The target is a SET domain-containing protein from Dothideomycetes fungi, possibly just one domain of it. Its site is made mostly of loops and strands, with aromatic patches set among charged side chains.

Target sequence: MGQSDRTRSGSKSTSVTPNNWPPGVVYLHQPCYSKRLQTDAAATLTFSKSDLPSTEEPRKCKGPFANVKITPIFVPSHPANGQSGLFAAQHLPPDTFILPYIGYVHGPNDLDENSDYDLSLDRELGIGVDASKMGNEARFINDYRGVSAAPNAEFRHVFVDVGKGRVEKRMGVFVLSAGKSGKRAKGIEKGREILVSYGKGFWTERMGADG

Starting binder, a 94-residue minibinder: SSFFGEDFSDIFEEFSKKFPKNGGFKFSNLPEVKSKLSELGLSPEDLEEALMFFYFKFFDGDDDFDDDDYDDEYFFPRNAPGARRYLRNFLRQQ

The two are predicted to dock like this:
Amino acid sequence: MGQSDRTRSGSKSTSVTPNNWPPGVVYLHQPCYSKRLQTDAAATLTFSKSDLPSTEEPRKCKGPFANVKITPIFVPSHPANGQSGLFAAQHLPPDTFILPYIGYVHGPNDLDENSDYDLSLDRELGIGVDASKMGNEARFINDYRGVSAAPNAEFRHVFVDVGKGRVEKRMGVFVLSAGKSGKRAKGIEKGREILVSYGKGFWTERMGADG
Amino acid sequence: SSFFGEDFSDIFEEFSKKFPKNGGFKFSNLPEVKSKLSELGLSPEDLEEALMFFYFKFFDGDDDFDDDDYDDEYFFPRNAPGARRYLRNFLRQQ
Repeated sequence: MGQSDRTRSGSKSTSVTPNNWPPGVVYLHQPCYSKRLQTDAAATLTFSKSDLPSTEEPRKCKGPFANVKITPIFVPSHPANGQSGLFAAQHLPPDTFILPYIGYVHGPNDLDENSDYDLSLDRELGIGVDASKMGNEARFINDYRGVSAAPNAEFRHVFVDVGKGRVEKRMGVFVLSAGKSGKRAKGIEKGREILVSYGKGFWTERMGADG
Repeated sequence: SSFFGEDFSDIFEEFSKKFPKNGGFKFSNLPEVKSKLSELGLSPEDLEEALMFFYFKFFDGDDDFDDDDYDDEYFFPRNAPGARRYLRNFLRQQ
């Protein structure tokens, strides 16, 4: 069995993590759902494909995602210096779906208030996706502030085909539209950092109307 | 703004005059802001909140972005991962 040992141990394994994935974080190909999610909350996230509006088409997507690249940042002026960012590995046109934001899906009872990776999935039910301990490449997406004059991507809900006539609602990352003036018509060029606007809603809730 | 009192409002107005909207306030300016805010005797927690106020008030980008393209329905703000990471990374480098 010498050949099988070589094949198992040393090959360009089809496993499973992208380059530069951190050793203390579990890479997920699909969301990990909290056992404490209530039944009605779970029903919000997974439903029949036939229930989608005719203008929605379910997406098939599995990581690792070849259209993106995790890259360490060694630029002193970059606010994430000493951490990583997510970069386009190919040209990404306006309005293009890039990848889902995968992580631990939880309700209010499982909230980790210290997480820097917890993204809202359903605001009214208090459902979040926490990528602090497990997730995918989307956890490396940085805020545009301090890096660029504007973001080039945003989060939107997306519906993912999970087989057997079922879809799951997830948070997806999309290239911004070309904009009213067409100023973003290039989308995200290969090699550019993918940047979103975090935090407007965060600050509004913390500061209230006073500012 | 009277968010942290009138001395804070004076500092905020000082920087607002120095850096007109979209007009050159950069992440490298946060140490100067922190130095000025430190004169107010804020707790470490209040200092972080004051710095976050400056971050969001001065780093907003192009007006076209603010007008049409930002819909925060998906950005429930309980843990704004990018902003808090940036400020904590910045503070550790001081």

Every structure and outcome here was computed, and no binding was measured. Each variant was built on the baseline, meaning the best design up to that point, and all edits were to the binder.

The first variant was Pro81His, in helix 4, where the proline lay against target Asp116, Tyr117 and Tyr198. It scored above the start and became the baseline. The histidine only grazed target Glu113, Ser115 and Asp116, but binder Arg84 gained a hydrogen bond to the backbone of target Asn114, and binder Gln93 one to target Asn81. Removing the rigid proline may have let the helix settle differently.

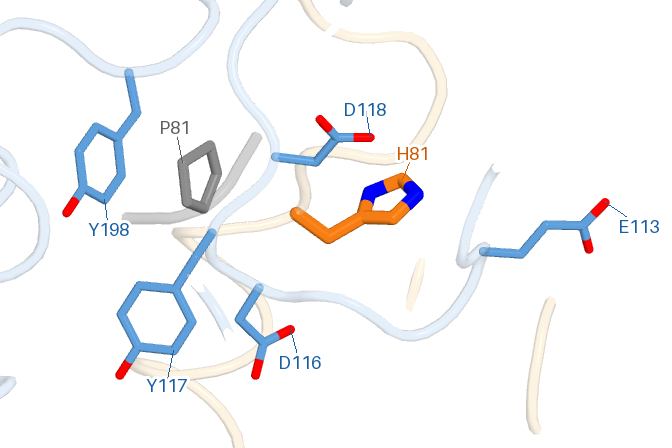
Pro81His near target Asp116, Tyr117 and Tyr198, with the old side chain gray, the new one orange and target residues blue. Each close-up shows one of several predicted models, with close polar atoms joined by dashes; only those that persist from model to model count as bonds in the text.

Tyr55Phe removed the hydroxyl from a helix 3 residue that hydrogen-bonded to target Asp143 and rested on Arg145. The variant scored far below the baseline and could not be placed reliably on the target. Since the ring remained, the lost hydrogen bond was the likely cause.

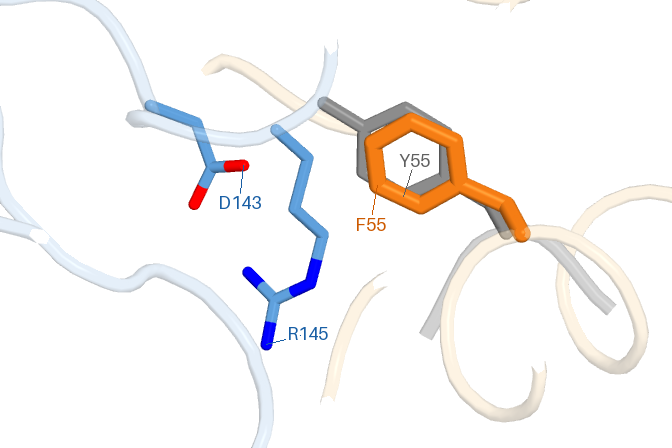
Tyr55Phe beside target Asp143 and Arg145.

Gly82Tyr put a large ring in helix 4, where glycine had just brushed target Asp116 and Tyr198. It came in far below the baseline, with no dependable binding mode. Tyrosine may have been too long for the space.

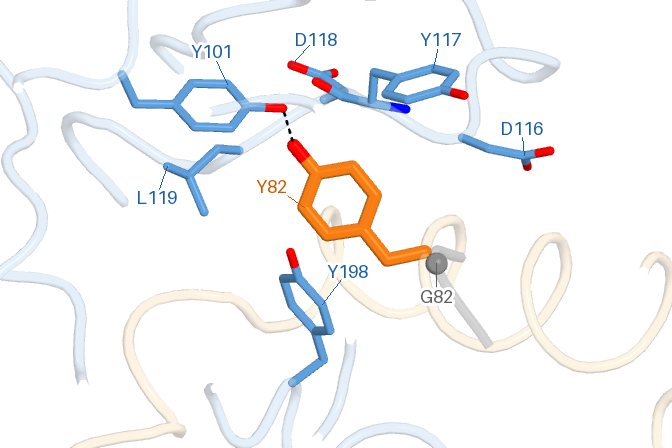
Gly82Tyr among target Tyr101, Asp116, Tyr117 and Tyr198.

Phe65Asp, Tyr70Phe and Arg85Tyr came together. In the binder's long loop, Phe65 touched target Ala150 and Pro151, while Tyr70 met Pro151, Glu154 and Leu176 and bonded to the Ser197 backbone. Binder Arg85 hydrogen-bonded to target Gln83, Asn142 and Tyr198. This set scored far below the baseline, its placement uncertain. Each edit plausibly removed packing or hydrogen bonds, so none could be singled out.

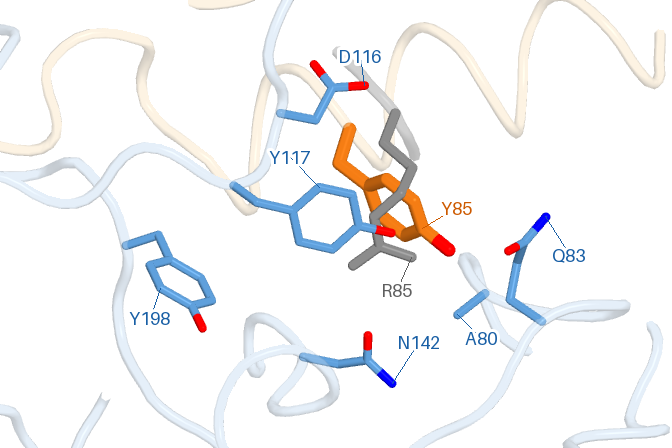
Arg85Tyr near target Gln83, Asn142 and Tyr198.

Met52Phe changed a helix 3 residue lying against target Trp203. Its score fell far below the baseline, and no trustworthy complex emerged. A rigid ring perhaps could not fit where flexible methionine had.

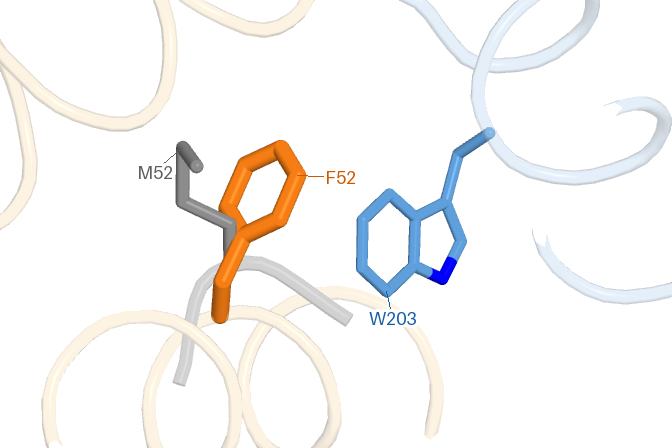
Met52Phe next to target Trp203.

Tyr55Glu replaced the tyrosine contacting target Asp143 and Arg145 with an acid. It scored far below the baseline and lacked a reliable pose. Glutamate might pair with arginine, but like phenylalanine it could not donate a hydrogen bond to Asp143, and it would probably repel that residue.

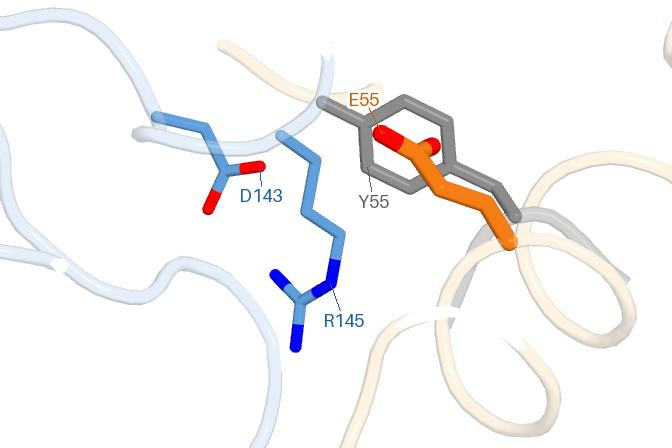
Tyr55Glu beside target Asp143 and Arg145.

The next variant combined Glu49Leu, Tyr70Thr and His81Arg. Binder Glu49 touched target Trp203 and formed a salt bridge with Arg206, Tyr70 had its loop contacts around target Pro151 and Ser197, and His81 skimmed the target near Asp116. The result was far below the baseline, with no convincing placement. The lost charge pair, the lost ring or the longer arginine could each have contributed.

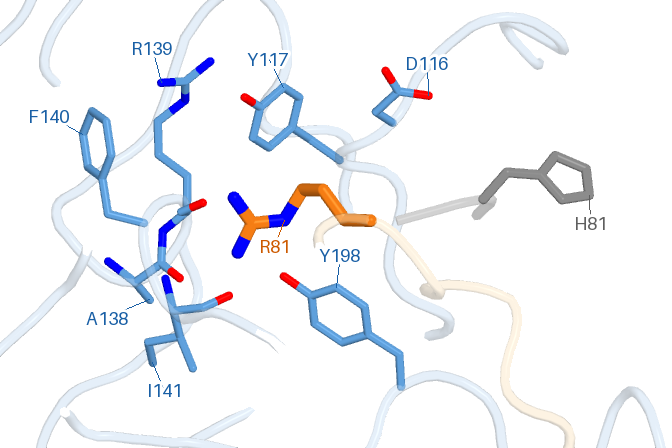
His81Arg, laid onto the earlier design's pose, near target Asp116, Tyr117, Arg139 and Tyr198.

Phe27Lys exchanged a helix 2 ring that sat on target Pro79 for a charged chain. It scored far below the baseline, leaving the pose unresolved. Aromatic rings stack well on proline, and lysine probably offered a poor substitute.

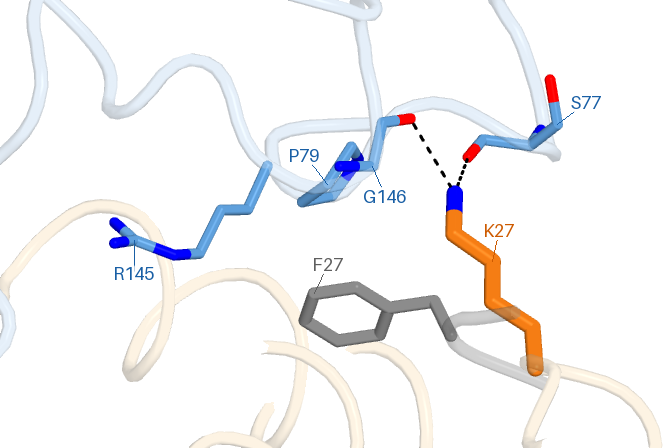
Phe27Lys near target Ser77, Pro79 and Arg145.

Phe12Tyr, Phe76Asp and Gly82His were made at once. Binder Phe12 had no consistent target contact, Phe76 leaned on target Phe202, and Gly82 lightly touched target Asp116 and Tyr198. The trio scored above the baseline and was carried forward. The pose shifted, with Tyr12 grazing target Trp203 and Asp76 hydrogen-bonding to target Ser120 beside Arg123. His82 nestled against target Tyr101, Tyr117 and Tyr198, bonding to Tyr101. Its smaller ring may have fitted where tyrosine had not, though the accompanying edits prevented a clean comparison.

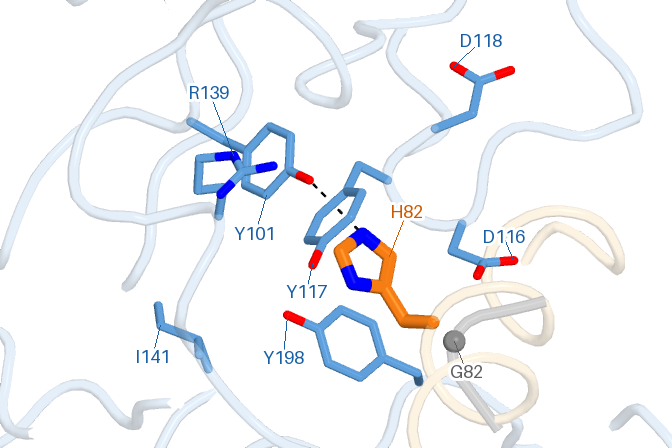
Gly82His among target Tyr101, Tyr117 and Tyr198.

Tyr55Asp, Tyr70Lys and His82Ile altered three rings. Binder Tyr55 still met target Asp143 and Arg145, Tyr70 touched target Pro151, Glu154, Leu176 and Lys200, and His82 sat among the three target tyrosines. Together they scored far below the baseline and gave no reliable complex. Given the single edits at 55, losing that tyrosine might have been enough.

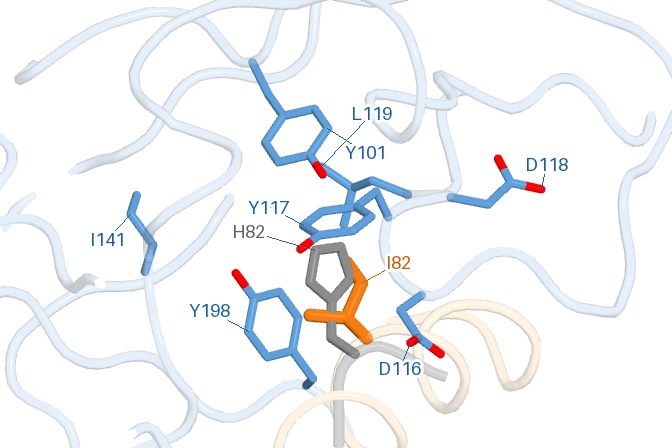
His82Ile among target Tyr101, Tyr117 and Tyr198.

Lys57Phe changed a helix 3 residue in contact with target Trp203. It scored about level with the baseline and was not kept. Phenylalanine touched the same tryptophan, suggesting that the lysine's carbon chain already served as well as a ring.

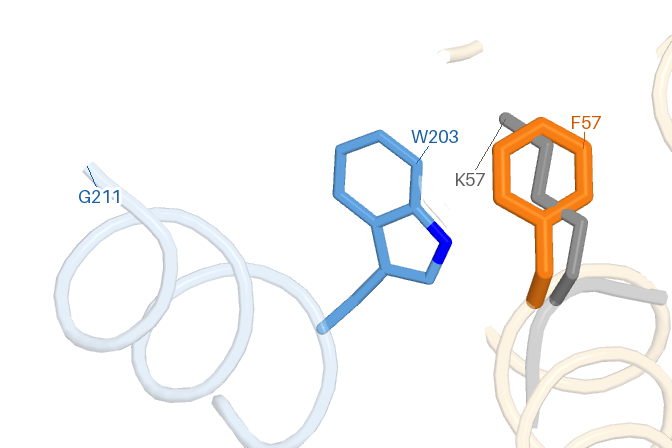
Lys57Phe near target Trp203 and Gly211.

Glu49Asp, Phe53Leu and Arg84Leu followed. Binder Glu49 paired with target Arg206, and Phe53 covered target Trp203 and Met207. Binder Arg84 bonded to the backbone of target Glu113, Asn114 and Ser115 and formed a salt bridge with Asp116. The variant scored far below the baseline. Asp49 kept its salt bridge and Leu53 its packing, but Leu84 made no lasting contact, and binder Tyr55 lost its bond to target Asp143. The missing arginine network was the likeliest cause, although it was not tested alone.

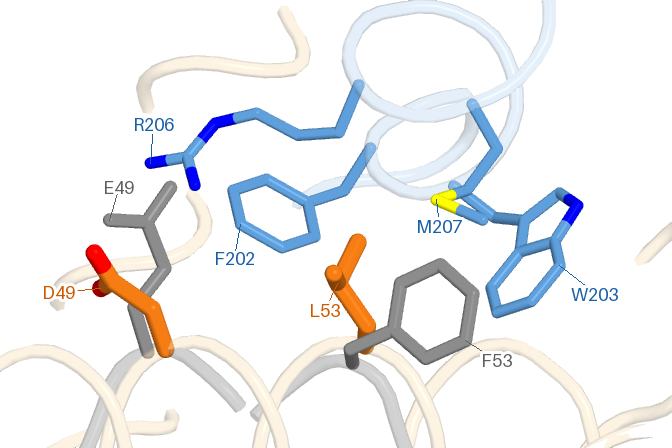
Phe53Leu and Glu49Asp near target Phe202, Trp203, Arg206 and Met207.

Phe59Leu trimmed a helix 3 residue resting on target Arg145. This one scored above the baseline and replaced it. Leucine kept the contact, while binder Asp60 gained a hydrogen bond to target Tyr144 and binder Tyr86 one to target Asn142. Binder His82 lost its bond to target Tyr101. The smaller side chain may have let its neighbors settle closer.

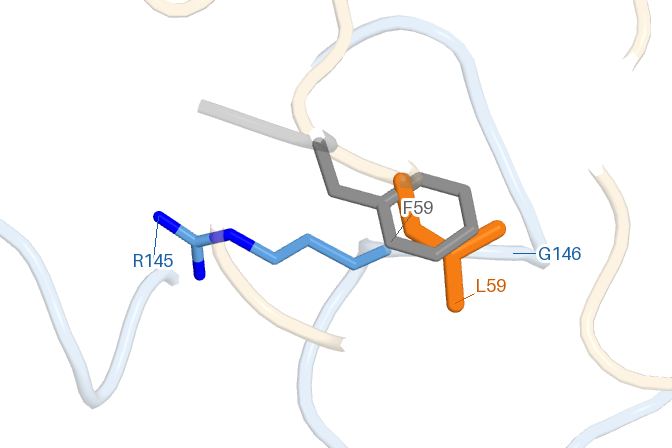
Phe59Leu beside target Arg145 and Gly146.

Phe27Trp, Ser28Glu and Glu73Asp formed another set. Binder Phe27 lay on target Pro79, whereas Ser28 and Glu73 had no stable target partners. The combination scored above the baseline and was adopted. Trp27 stayed on target Pro79, consistent with a preference for a ring there, and Glu28 reached target Ser77. Asp73 hydrogen-bonded to target His157 and the Arg123 backbone, despite lying near the like charge of Asp122. The added contacts probably helped, but no single edit could be credited.

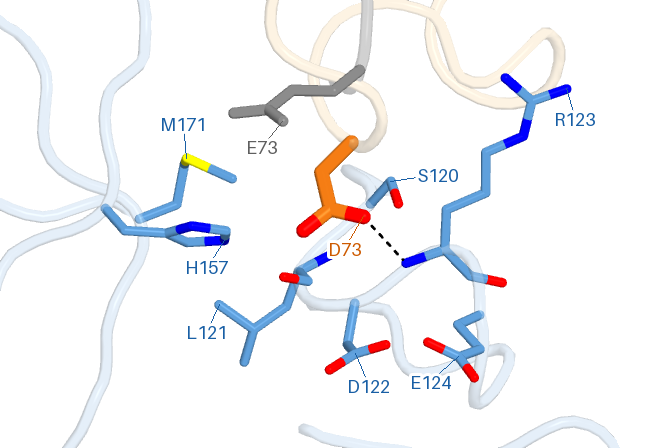
Glu73Asp, with the old binder laid onto the new pose, near target Asp122, Arg123 and His157.

Tyr12His, Asp62Glu and Phe75Thr were tried together. Binder Tyr12 touched target Met207, and Asp62 shared a backbone hydrogen bond with target Ala149. Binder Phe75 lay across target Lys200, Gly201 and Phe202, its backbone bonded to Arg123. The score was below the baseline. His12 and Glu62 held no regular contacts, and Thr75 only brushed target Arg123. Gains elsewhere apparently did not offset these losses.

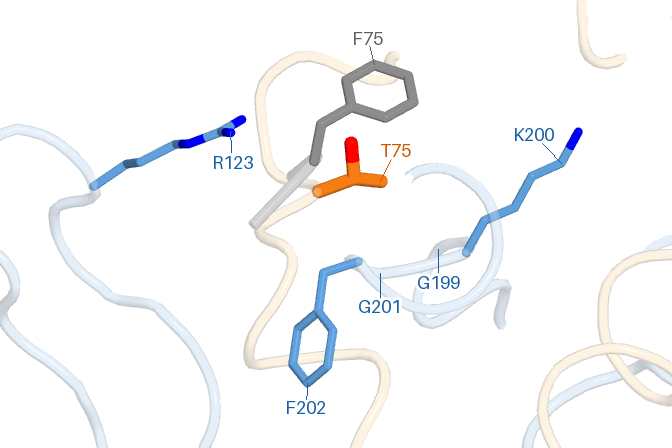
Phe75Thr near target Arg123, Lys200, Gly201 and Phe202.

Tyr55Lys came with His81Asn and His82Tyr. Binder Tyr55 now touched target Pro79 as well as bonding to Asp143 and the Arg145 backbone. His81 grazed the target around Asp116, and His82 sat among the target tyrosines, bonded to the Asp118 backbone. The variant scored far below the baseline, without a credible pose. Replacing Tyr55 and putting tyrosine at 82 had each been costly alone, so either might explain it.

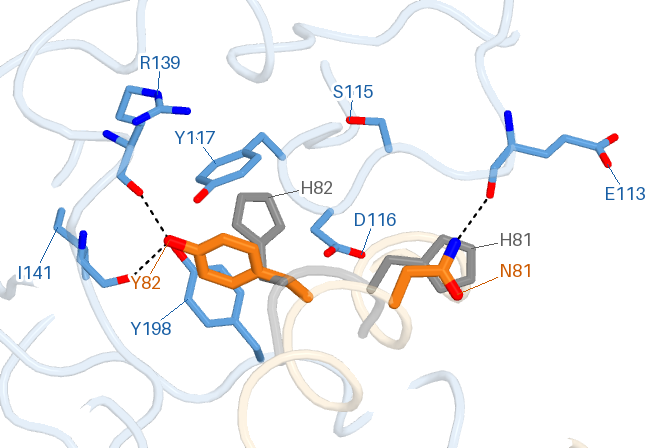
His82Tyr and His81Asn near target Asp116, Tyr117 and Tyr198.

The best design overall carried Phe12Tyr, Phe27Trp, Ser28Glu, Phe59Leu, Glu73Asp, Phe76Asp, Pro81His and Gly82His. It scored far above the start, with a confidently predicted interface.

Final sequence: SSFFGEDFSDIYEEFSKKFPKNGGFKWENLPEVKSKLSELGLSPEDLEEALMFFYFKFLDGDDDFDDDDYDDDYFDPRNAHHARRYLRNFLRQQ

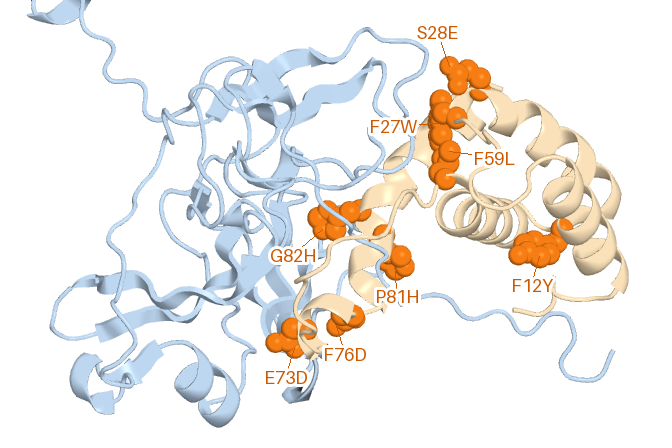
The whole final complex, with the target pale blue, the binder pale orange and side chains that differ from the start as orange spheres.

For this target, the predictions most clearly favored tyrosine at binder position 55, bonding to target Asp143 while resting on Arg145. Single edits also supported leucine at 59, histidine over proline at 81, and methionine over phenylalanine at 52. Position 27 suited an aromatic ring on target Pro79, while 57 tolerated lysine or phenylalanine.

Combined edits gave less certain support to histidine at 82 in the target's tyrosine cluster, arginines at 84 and 85 for the polar surface around target Asp116 and Asn142, and phenylalanine at 75 against target Phe202. They also pointed to aspartates at 73 and 76, hydrogen-bonding near target Arg123. The predictions argued against replacing Tyr55, putting lysine at 27 or tyrosine at 82, and trading the helix 4 arginines for uncharged side chains.